Interviewer: The surface this nanobody covers combines helices, short strands and loops on an Imm32 family immunity protein from Brevundimonas sp.

The target sequence is MPAATPEDQKAVSEIYDALWALVDRRTQPEQFPEFVATRHHENAVELAGNTDGLLLLAAYALRTAMAKHEGYHEHIDEVAFAKAGSVSVIISRL

The starting nanobody is QVQLVESGGGLVQAGGSLRLSCAASGRTNRIIIMGWFRQAPGKEREFVAAITRFRGRTYYADSVKGRFTISRDNAKNTVYLQMNSLKPEDTAVYYCAASDIGIHYYDSPDEYNYWGQGTQVTVSS

Computed backbone of the complex, before any changes:
Amino acid sequence: MPAATPEDQKAVSEIYDALWALVDRRTQPEQFPEFVATRHHENAVELAGNTDGLLLLAAYALRTAMAKHEGYHEHIDEVAFAKAGSVSVIISRL
Amino acid sequence: QVQLVESGGGLVQAGGSLRLSCAASGRTNRIIIMGWFRQAPGKEREFVAAITRFRGRTYYADSVKGRFTISRDNAKNTVYLQMNSLKPEDTAVYYCAASDIGIHYYDSPDEYNYWGQGTQVTVSS
């Protein structure tokens, strides 16, 4: 597949910035992103979260899609925004 | 773009205390973890402590556990390192670090993509 054009890369970057601006406006002292990944019966993985957790998941996916290098990856676990007990998630650029 | 500015370093006698501050500015809403590293002359930069943005989980190097406490003030985008029972071996430049990418190895300097300029801590015997 051809690489994204400069126009497409600019558009994705603008969406990413807008998404983060939305996340920031929504952040409250008593409420923050919730995200948990759960493995079900070897056949499926559930990715569950509140609105803010799912917005962060989307932001991480967009950043990974914009990555310059094949193999770029990011971890989503307790160091980031996943809840305790979540399976560790890695988002990678092929 | 994130800028990190440390403060609170200085000269203190062994057994004394210091509190370091690290103020973050810029696109701070993307930061997921902040921490402290230190580097003594002729040595490699070593992990001291880290705190996650969400849920405030803390991590400490074994050499500082029980003496140092990391904390954060979410309203000010500031992280603190309370250093008690200081020893001459704690003498180093202390660096604030942060990451806005999903990392796993919180004790590796290579995982952090923003760094402050450092503040000197000197502990005299």

How do they meet?

Designer: Every structure and outcome here comes from computation, not measurement. Numbering runs sequentially along each chain, with no antibody scheme. The binder's CDR1 lies against helical target residues Y16, D17, W20 and D24. CDR2 meets a largely hydrophobic patch of target F32, P33, L56 and F81, while CDR3 follows the target strand at E74 and H75.

Interviewer: Each trial alters the best binder so far, the parent. What does R27→L/D100→I/I101→L do?

Designer: Predicted binding is about the same, so the parent stays. In CDR1, L27 gives up arginine's salt bridge to target D17. In CDR3, I100 keeps the backbone hydrogen bond to target R63, and L101 leans on R63 instead of E74. These shifts may be minor or may offset one another.

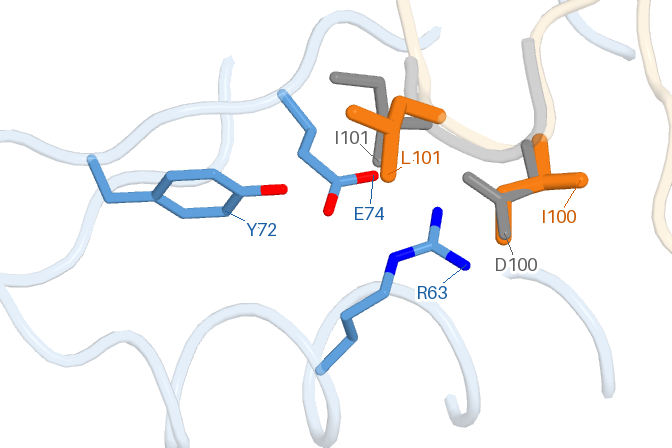
I101→L and D100→I near target R63, Y72 and E74, with old side chains gray, new ones orange and target residues blue. Here and below, any dashes link polar atoms that lie close in one sampled model; the discussion ignores those that don't recur across predictions.

Interviewer: And I101→R/G102→S/H104→R, all in CDR3?

Designer: Predicted binding is much weaker, and the binder has no reliable placement. In the parent, I101 touches target E74, G102 hydrogen-bonds through its backbone to E74 and H75, and H104 rests on H75 while bonding to D77. Disturbing that arrangement could be costly, but no single change can be blamed.

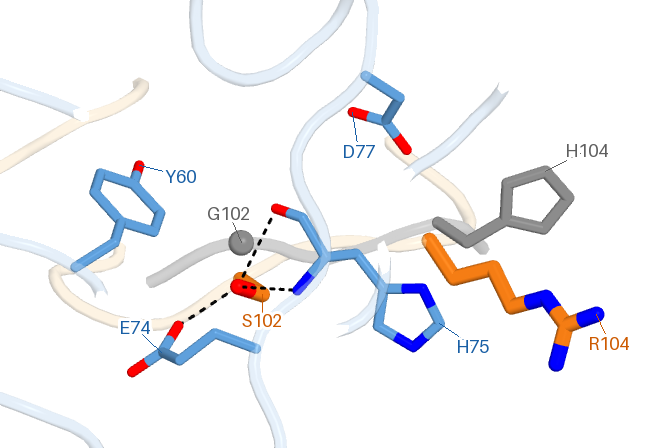
G102→S and H104→R beside target Y60, E74, H75 and D77.

Interviewer: What about N29→D in CDR1?

Designer: It is predicted to diminish binding. Either residue lies against target D24, but aspartate puts a negative charge beside another, so repulsion is a plausible cause.

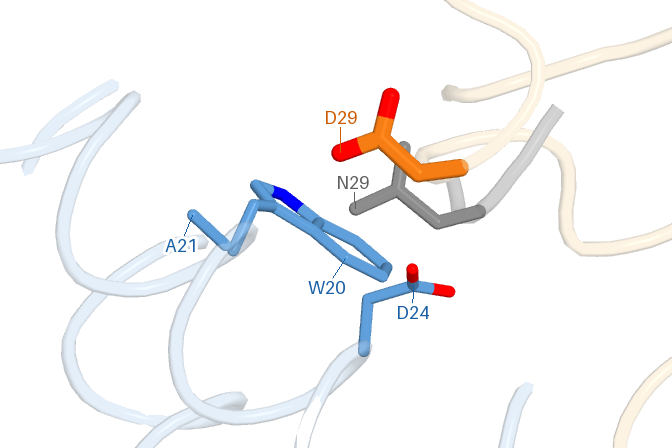
N29→D with target W20, A21 and D24.

Interviewer: How does N29→S/I33→A/F54→Y fare?

Designer: Predicted binding is weaker. S29 only grazes target W20 and D24, and A33, also in CDR1, loses a faint contact with V79. In CDR2, Y54 trades target F32 for W20. Binder R57's salt bridge to target E78 and G102's bond to H75 also disappear, so the cost may be spread across the loops.

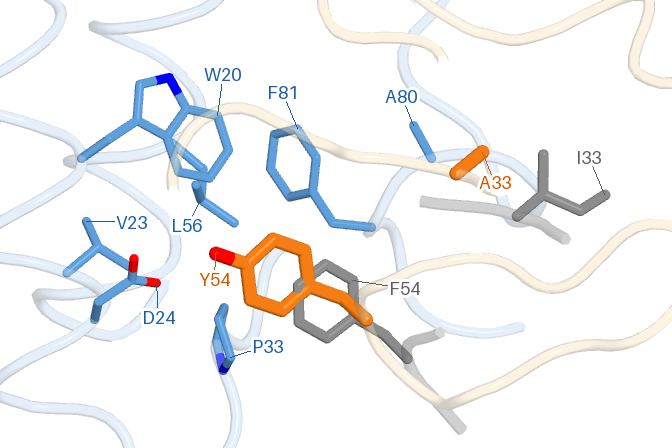
F54→Y and I33→A among target W20, P33, L56, A80 and F81.

Interviewer: What happens with D100→N?

Designer: This change is predicted to diminish binding. The backbone bond to target R63 survives, while binder N29 loses target D24 and binder F54 loses F81. Removing a negative charge near R63 might matter, but uncharged isoleucine was tolerated alongside other changes, so the cause is unclear.

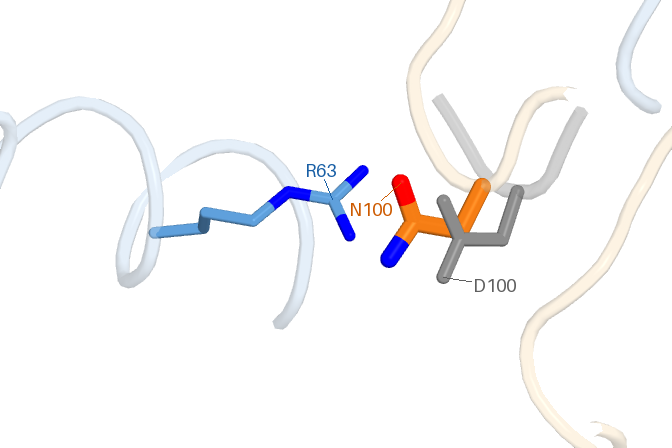
D100→N next to target R63.

Interviewer: And F54→V?

Designer: With valine, predicted binding is weaker. Phenylalanine spans target F32, P33, L56 and F81, whereas valine reaches only P33 and F81. Neighbouring binder R55 also loses its hold on target F81 and K83. The smaller side chain probably leaves this hydrophobic patch underfilled.

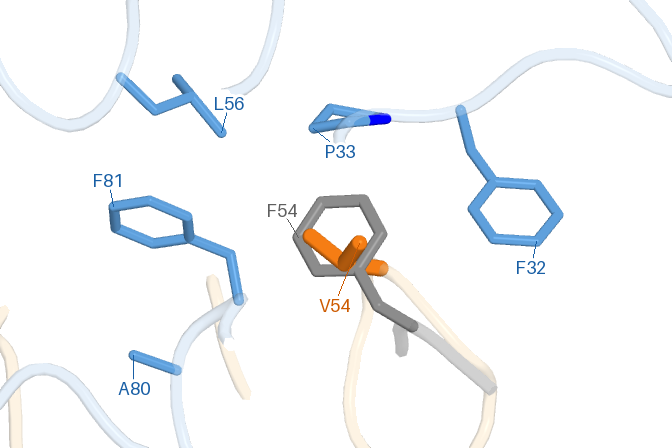
F54→V amid target F32, P33, L56 and F81.

Interviewer: What comes of R57→Y/I101→R/G102→A?

Designer: Predicted binding is stronger, and this becomes the parent. In CDR2, Y57 lies against target E78, replacing a salt bridge. R101 exchanges contact with target E74 for a hydrogen bond to the H73 backbone. A102 keeps glycine's backbone bonds, and its methyl group meets target Y60. Binder D100 adds a backbone bond to Y60 and a salt bridge to R63. CDR3 seems better seated, though the changes share the credit.

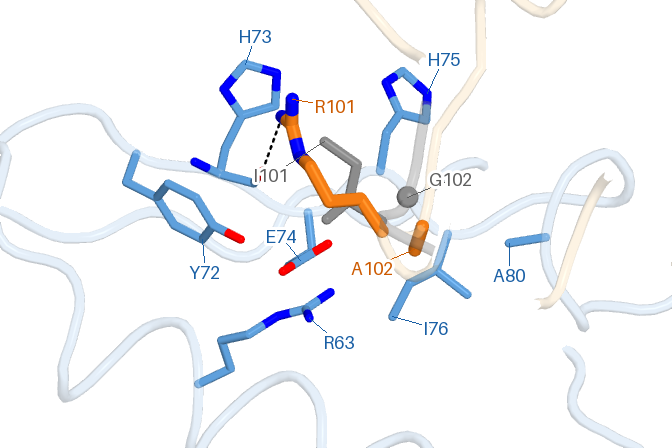
G102→A and I101→R along target R63, H73, E74 and H75.

Interviewer: What does R55→Y do in CDR2?

Designer: It is predicted to boost binding, and it joins the parent. Arginine touched target F32 and K83 and bonded to the backbone of P33 and F81. Tyrosine nestles among F32, F81, A82 and K83 and bonds to the F35 backbone. A ring with a polar tip seems to suit this spot, and it removes a positive charge near K83. Binder Y57 now reaches target K83 and the A84 backbone, and binder Y59 bonds to E78, although R27's salt bridge to D17 goes.

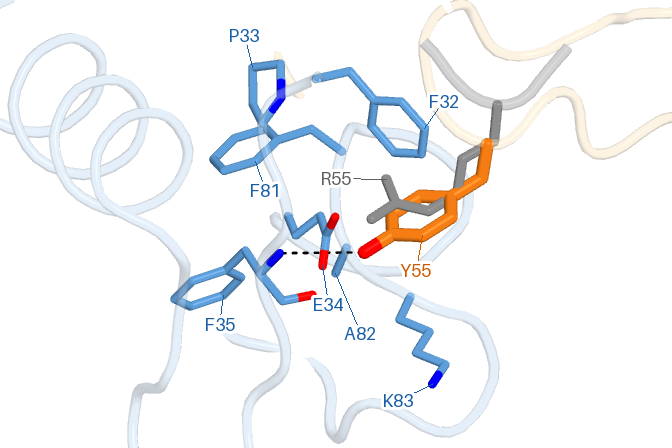
R55→Y among target F32, F35, F81, A82 and K83.

Interviewer: And Y55→I?

Designer: Predicted binding is far weaker, with no dependable model of the complex. Isoleucine is hydrophobic, but it lacks both the flat ring and the hydroxyl that could bond to target F35, which may explain the loss.

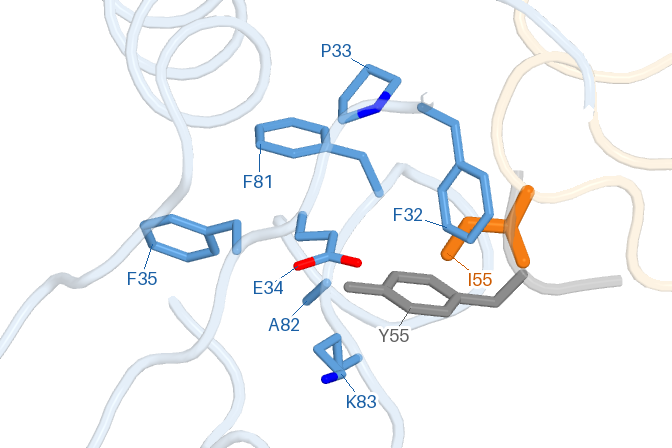
Y55→I with target F32, F35, F81 and K83.

Interviewer: How about A102→M?

Designer: That is predicted to diminish binding sharply. Methionine touches more of the target, adding I76 and A80, but the backbone bonds to E74 and H75 vanish. Binder D100 also loses its bond to Y60 and its salt bridge to R63. The longer side chain probably props CDR3 away from the strand.

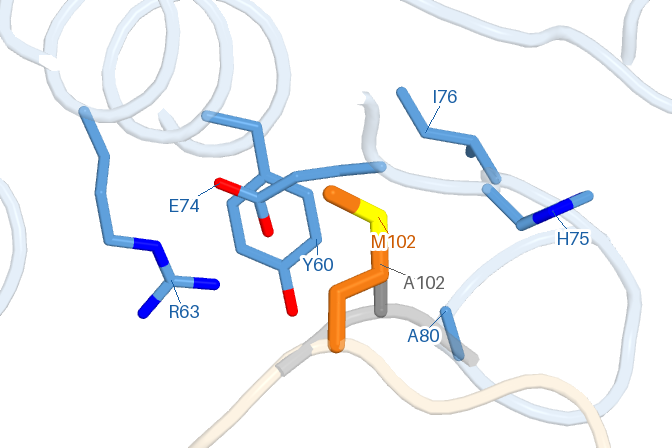
A102→M beside target Y60, E74, H75, I76 and A80.

Interviewer: What is the result of Y55→W/Y57→D/D100→L?

Designer: Much weaker predicted binding, and the binder's position becomes uncertain. The changes replace tyrosines that bond to the target backbone at F35 and A84, and remove the charge that pairs with R63. D57 might also repel target E78, but their separate effects are unknown.

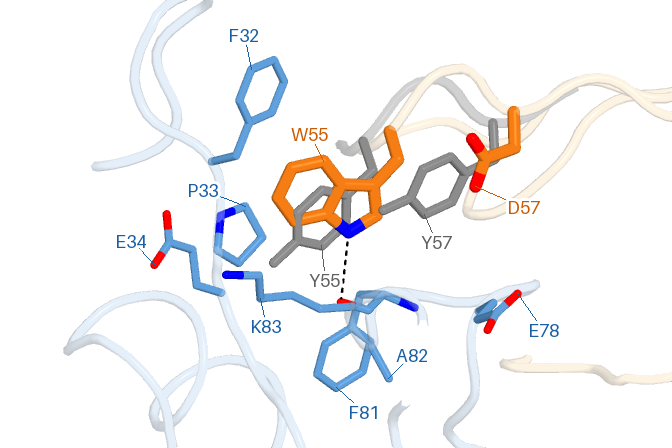
Y55→W and Y57→D near target F32, E78, F81 and K83.

Interviewer: And R30→S/T52→A/Y106→L, one in each CDR?

Designer: Together they are predicted to diminish binding greatly, leaving no trustworthy arrangement to inspect. In the parent, R30 lies along target Y16 and W20 and forms a salt bridge with D17, while T52 and Y106 touch target V79. Shrinking them all plausibly strips support from both areas.

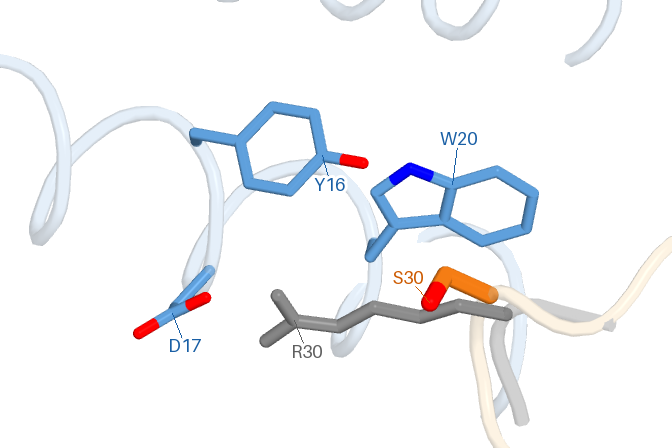
R30→S facing target Y16, D17 and W20.

Interviewer: What about I32→V/A102→S/H104→R?

Designer: Predicted binding is again much weaker. V32 in CDR1 still touches target A80. S102 hydrogen-bonds to target E74 and H75, but alanine's backbone pairing and its contact with Y60 are gone. R104 stays against H75 yet loses the bond to D77, despite their opposite charges. Geometry may matter more than charge here, though the changes cannot be separated.

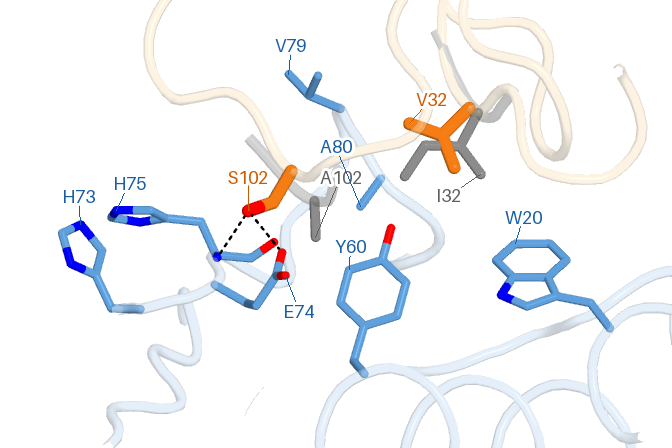
A102→S and I32→V around target Y60, E74, H75 and A80.

Interviewer: How does R53→K/Y59→P/H104→Y turn out?

Designer: Predicted binding is far weaker, and no convincing complex emerges. In the parent, CDR2's R53 pairs with target D24, Y59 bonds to E78 and touches V79, and H104 bonds to D77. Any of these could be lost, and proline may also distort the binder's backbone.

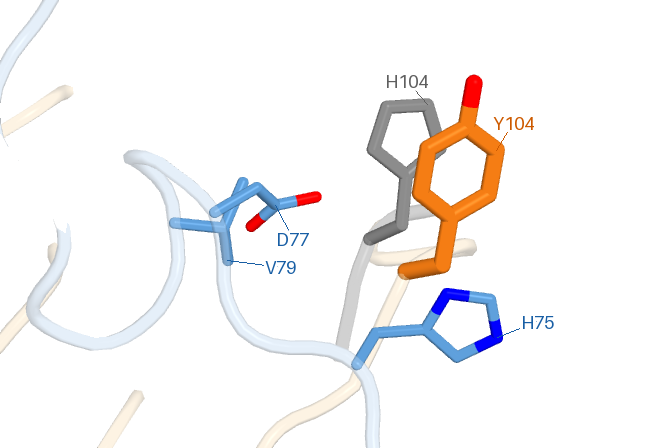
H104→Y near target H75, D77 and V79.

Interviewer: And R30→K/F54→W/Y55→K?

Designer: These are predicted to diminish binding substantially. K30 preserves arginine's contacts, and W54 keeps phenylalanine's while adding target W20. K55 retains F32 and bonds to the A82 backbone, but loses F35, F81 and K83. Binder Y57 also lets go of target K83 and A84. That points toward position 55, without isolating it.

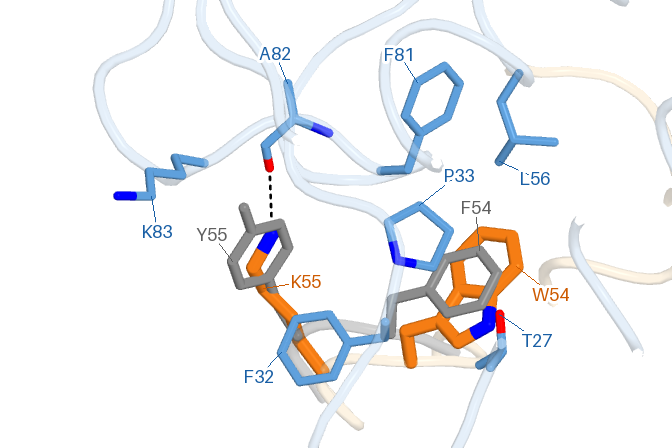
F54→W and Y55→K among target F32, P33, L56, F81 and K83.

Interviewer: What does Y57→Q do?

Designer: It makes predicted binding much weaker. Tyrosine lay across target E78, K83 and A84, whereas glutamine makes no lasting contact. Binder Y55's bond to F35 and Y59's bond to E78 go too, suggesting that these tyrosines hold one another in place.

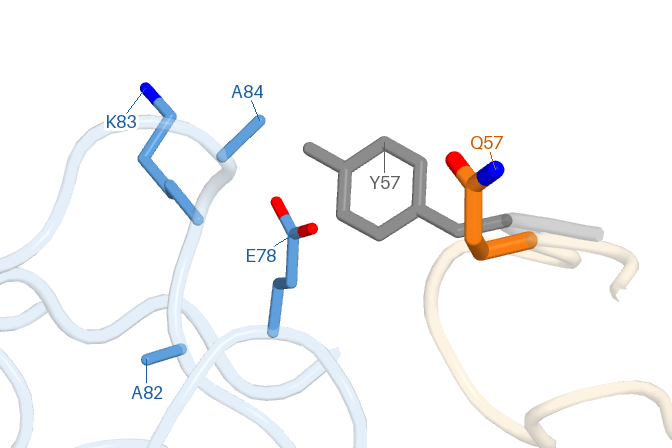
Y57→Q beside target E78, K83 and A84.

Interviewer: And Y55→V?

Designer: Valine is predicted to diminish binding severely, and the binder cannot be placed with any certainty. Like isoleucine, it is probably too short to span target F32 and K83, and its side chain cannot hydrogen-bond to the target backbone as tyrosine and arginine can.

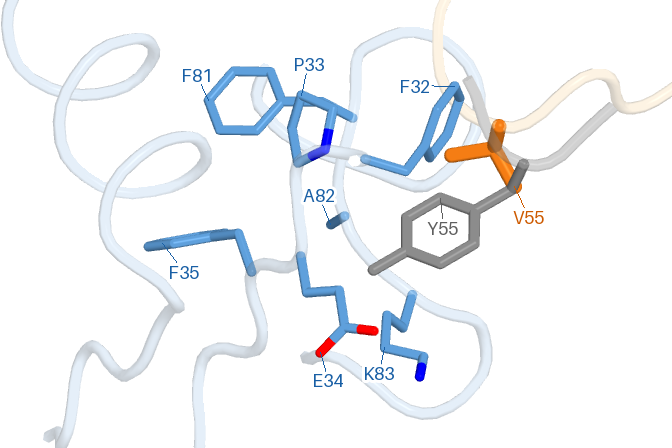
Y55→V with target F32, F35, F81 and K83.

Interviewer: What about A102→V?

Designer: Predicted binding is far weaker. Valine reaches target A80 and F81 but forfeits the backbone bonds to E74 and H75, and binder D100 again loses its Y60 bond and R63 salt bridge. As with methionine, added bulk seems to displace the loop.

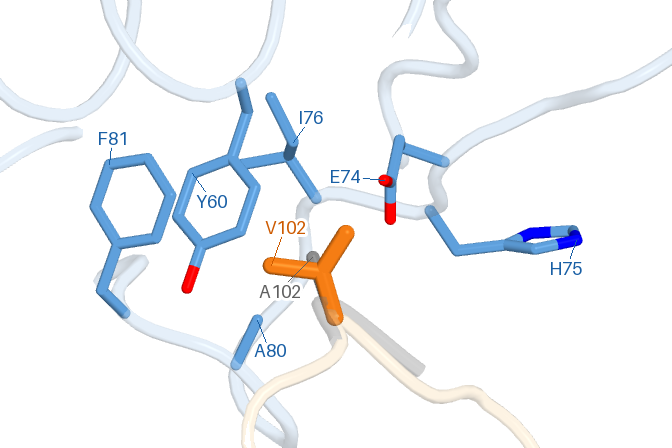
A102→V amid target Y60, E74, H75, A80 and F81.

Interviewer: Which design comes out best?

Designer: The one carrying R55→Y/R57→Y/I101→R/G102→A. Its predicted binding is much stronger than the starting nanobody's, and its interface is modelled with confidence.

Its sequence is QVQLVESGGGLVQAGGSLRLSCAASGRTNRIIIMGWFRQAPGKEREFVAAITRFYGYTYYADSVKGRFTISRDNAKNTVYLQMNSLKPEDTAVYYCAASDRAIHYYDSPDEYNYWGQGTQVTVSS

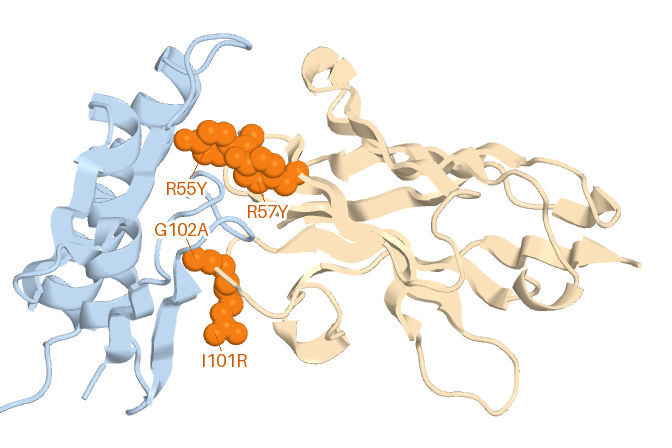
The final complex, with the target pale blue, the binder pale orange and side chains that differ from the start as orange spheres.

Interviewer: So what does this target want from a binder?

Designer: The predictions favor an aromatic CDR2: F54 on the hydrophobic patch around target F32 and L56, with Y55 and Y57 covering the F81 to A84 loop and bonding to the target backbone. In CDR3 they favor a very small residue at 102, alanine in the best design, that lets the backbone pair with target E74 and H75. Around it, D100 meets target R63, R101 bonds to H73 and H104 to D77. Binder R30 and R53 complement target D17 and D24, though the evidence for R30, R53, R101 and H104 comes only from combined changes.

The predictions disfavor a negative charge at binder 29, asparagine at 100, valine at 54, branched aliphatic residues at 55, glutamine at 57 and bulk at 102, where touching more of the target does not make up for lost backbone bonds.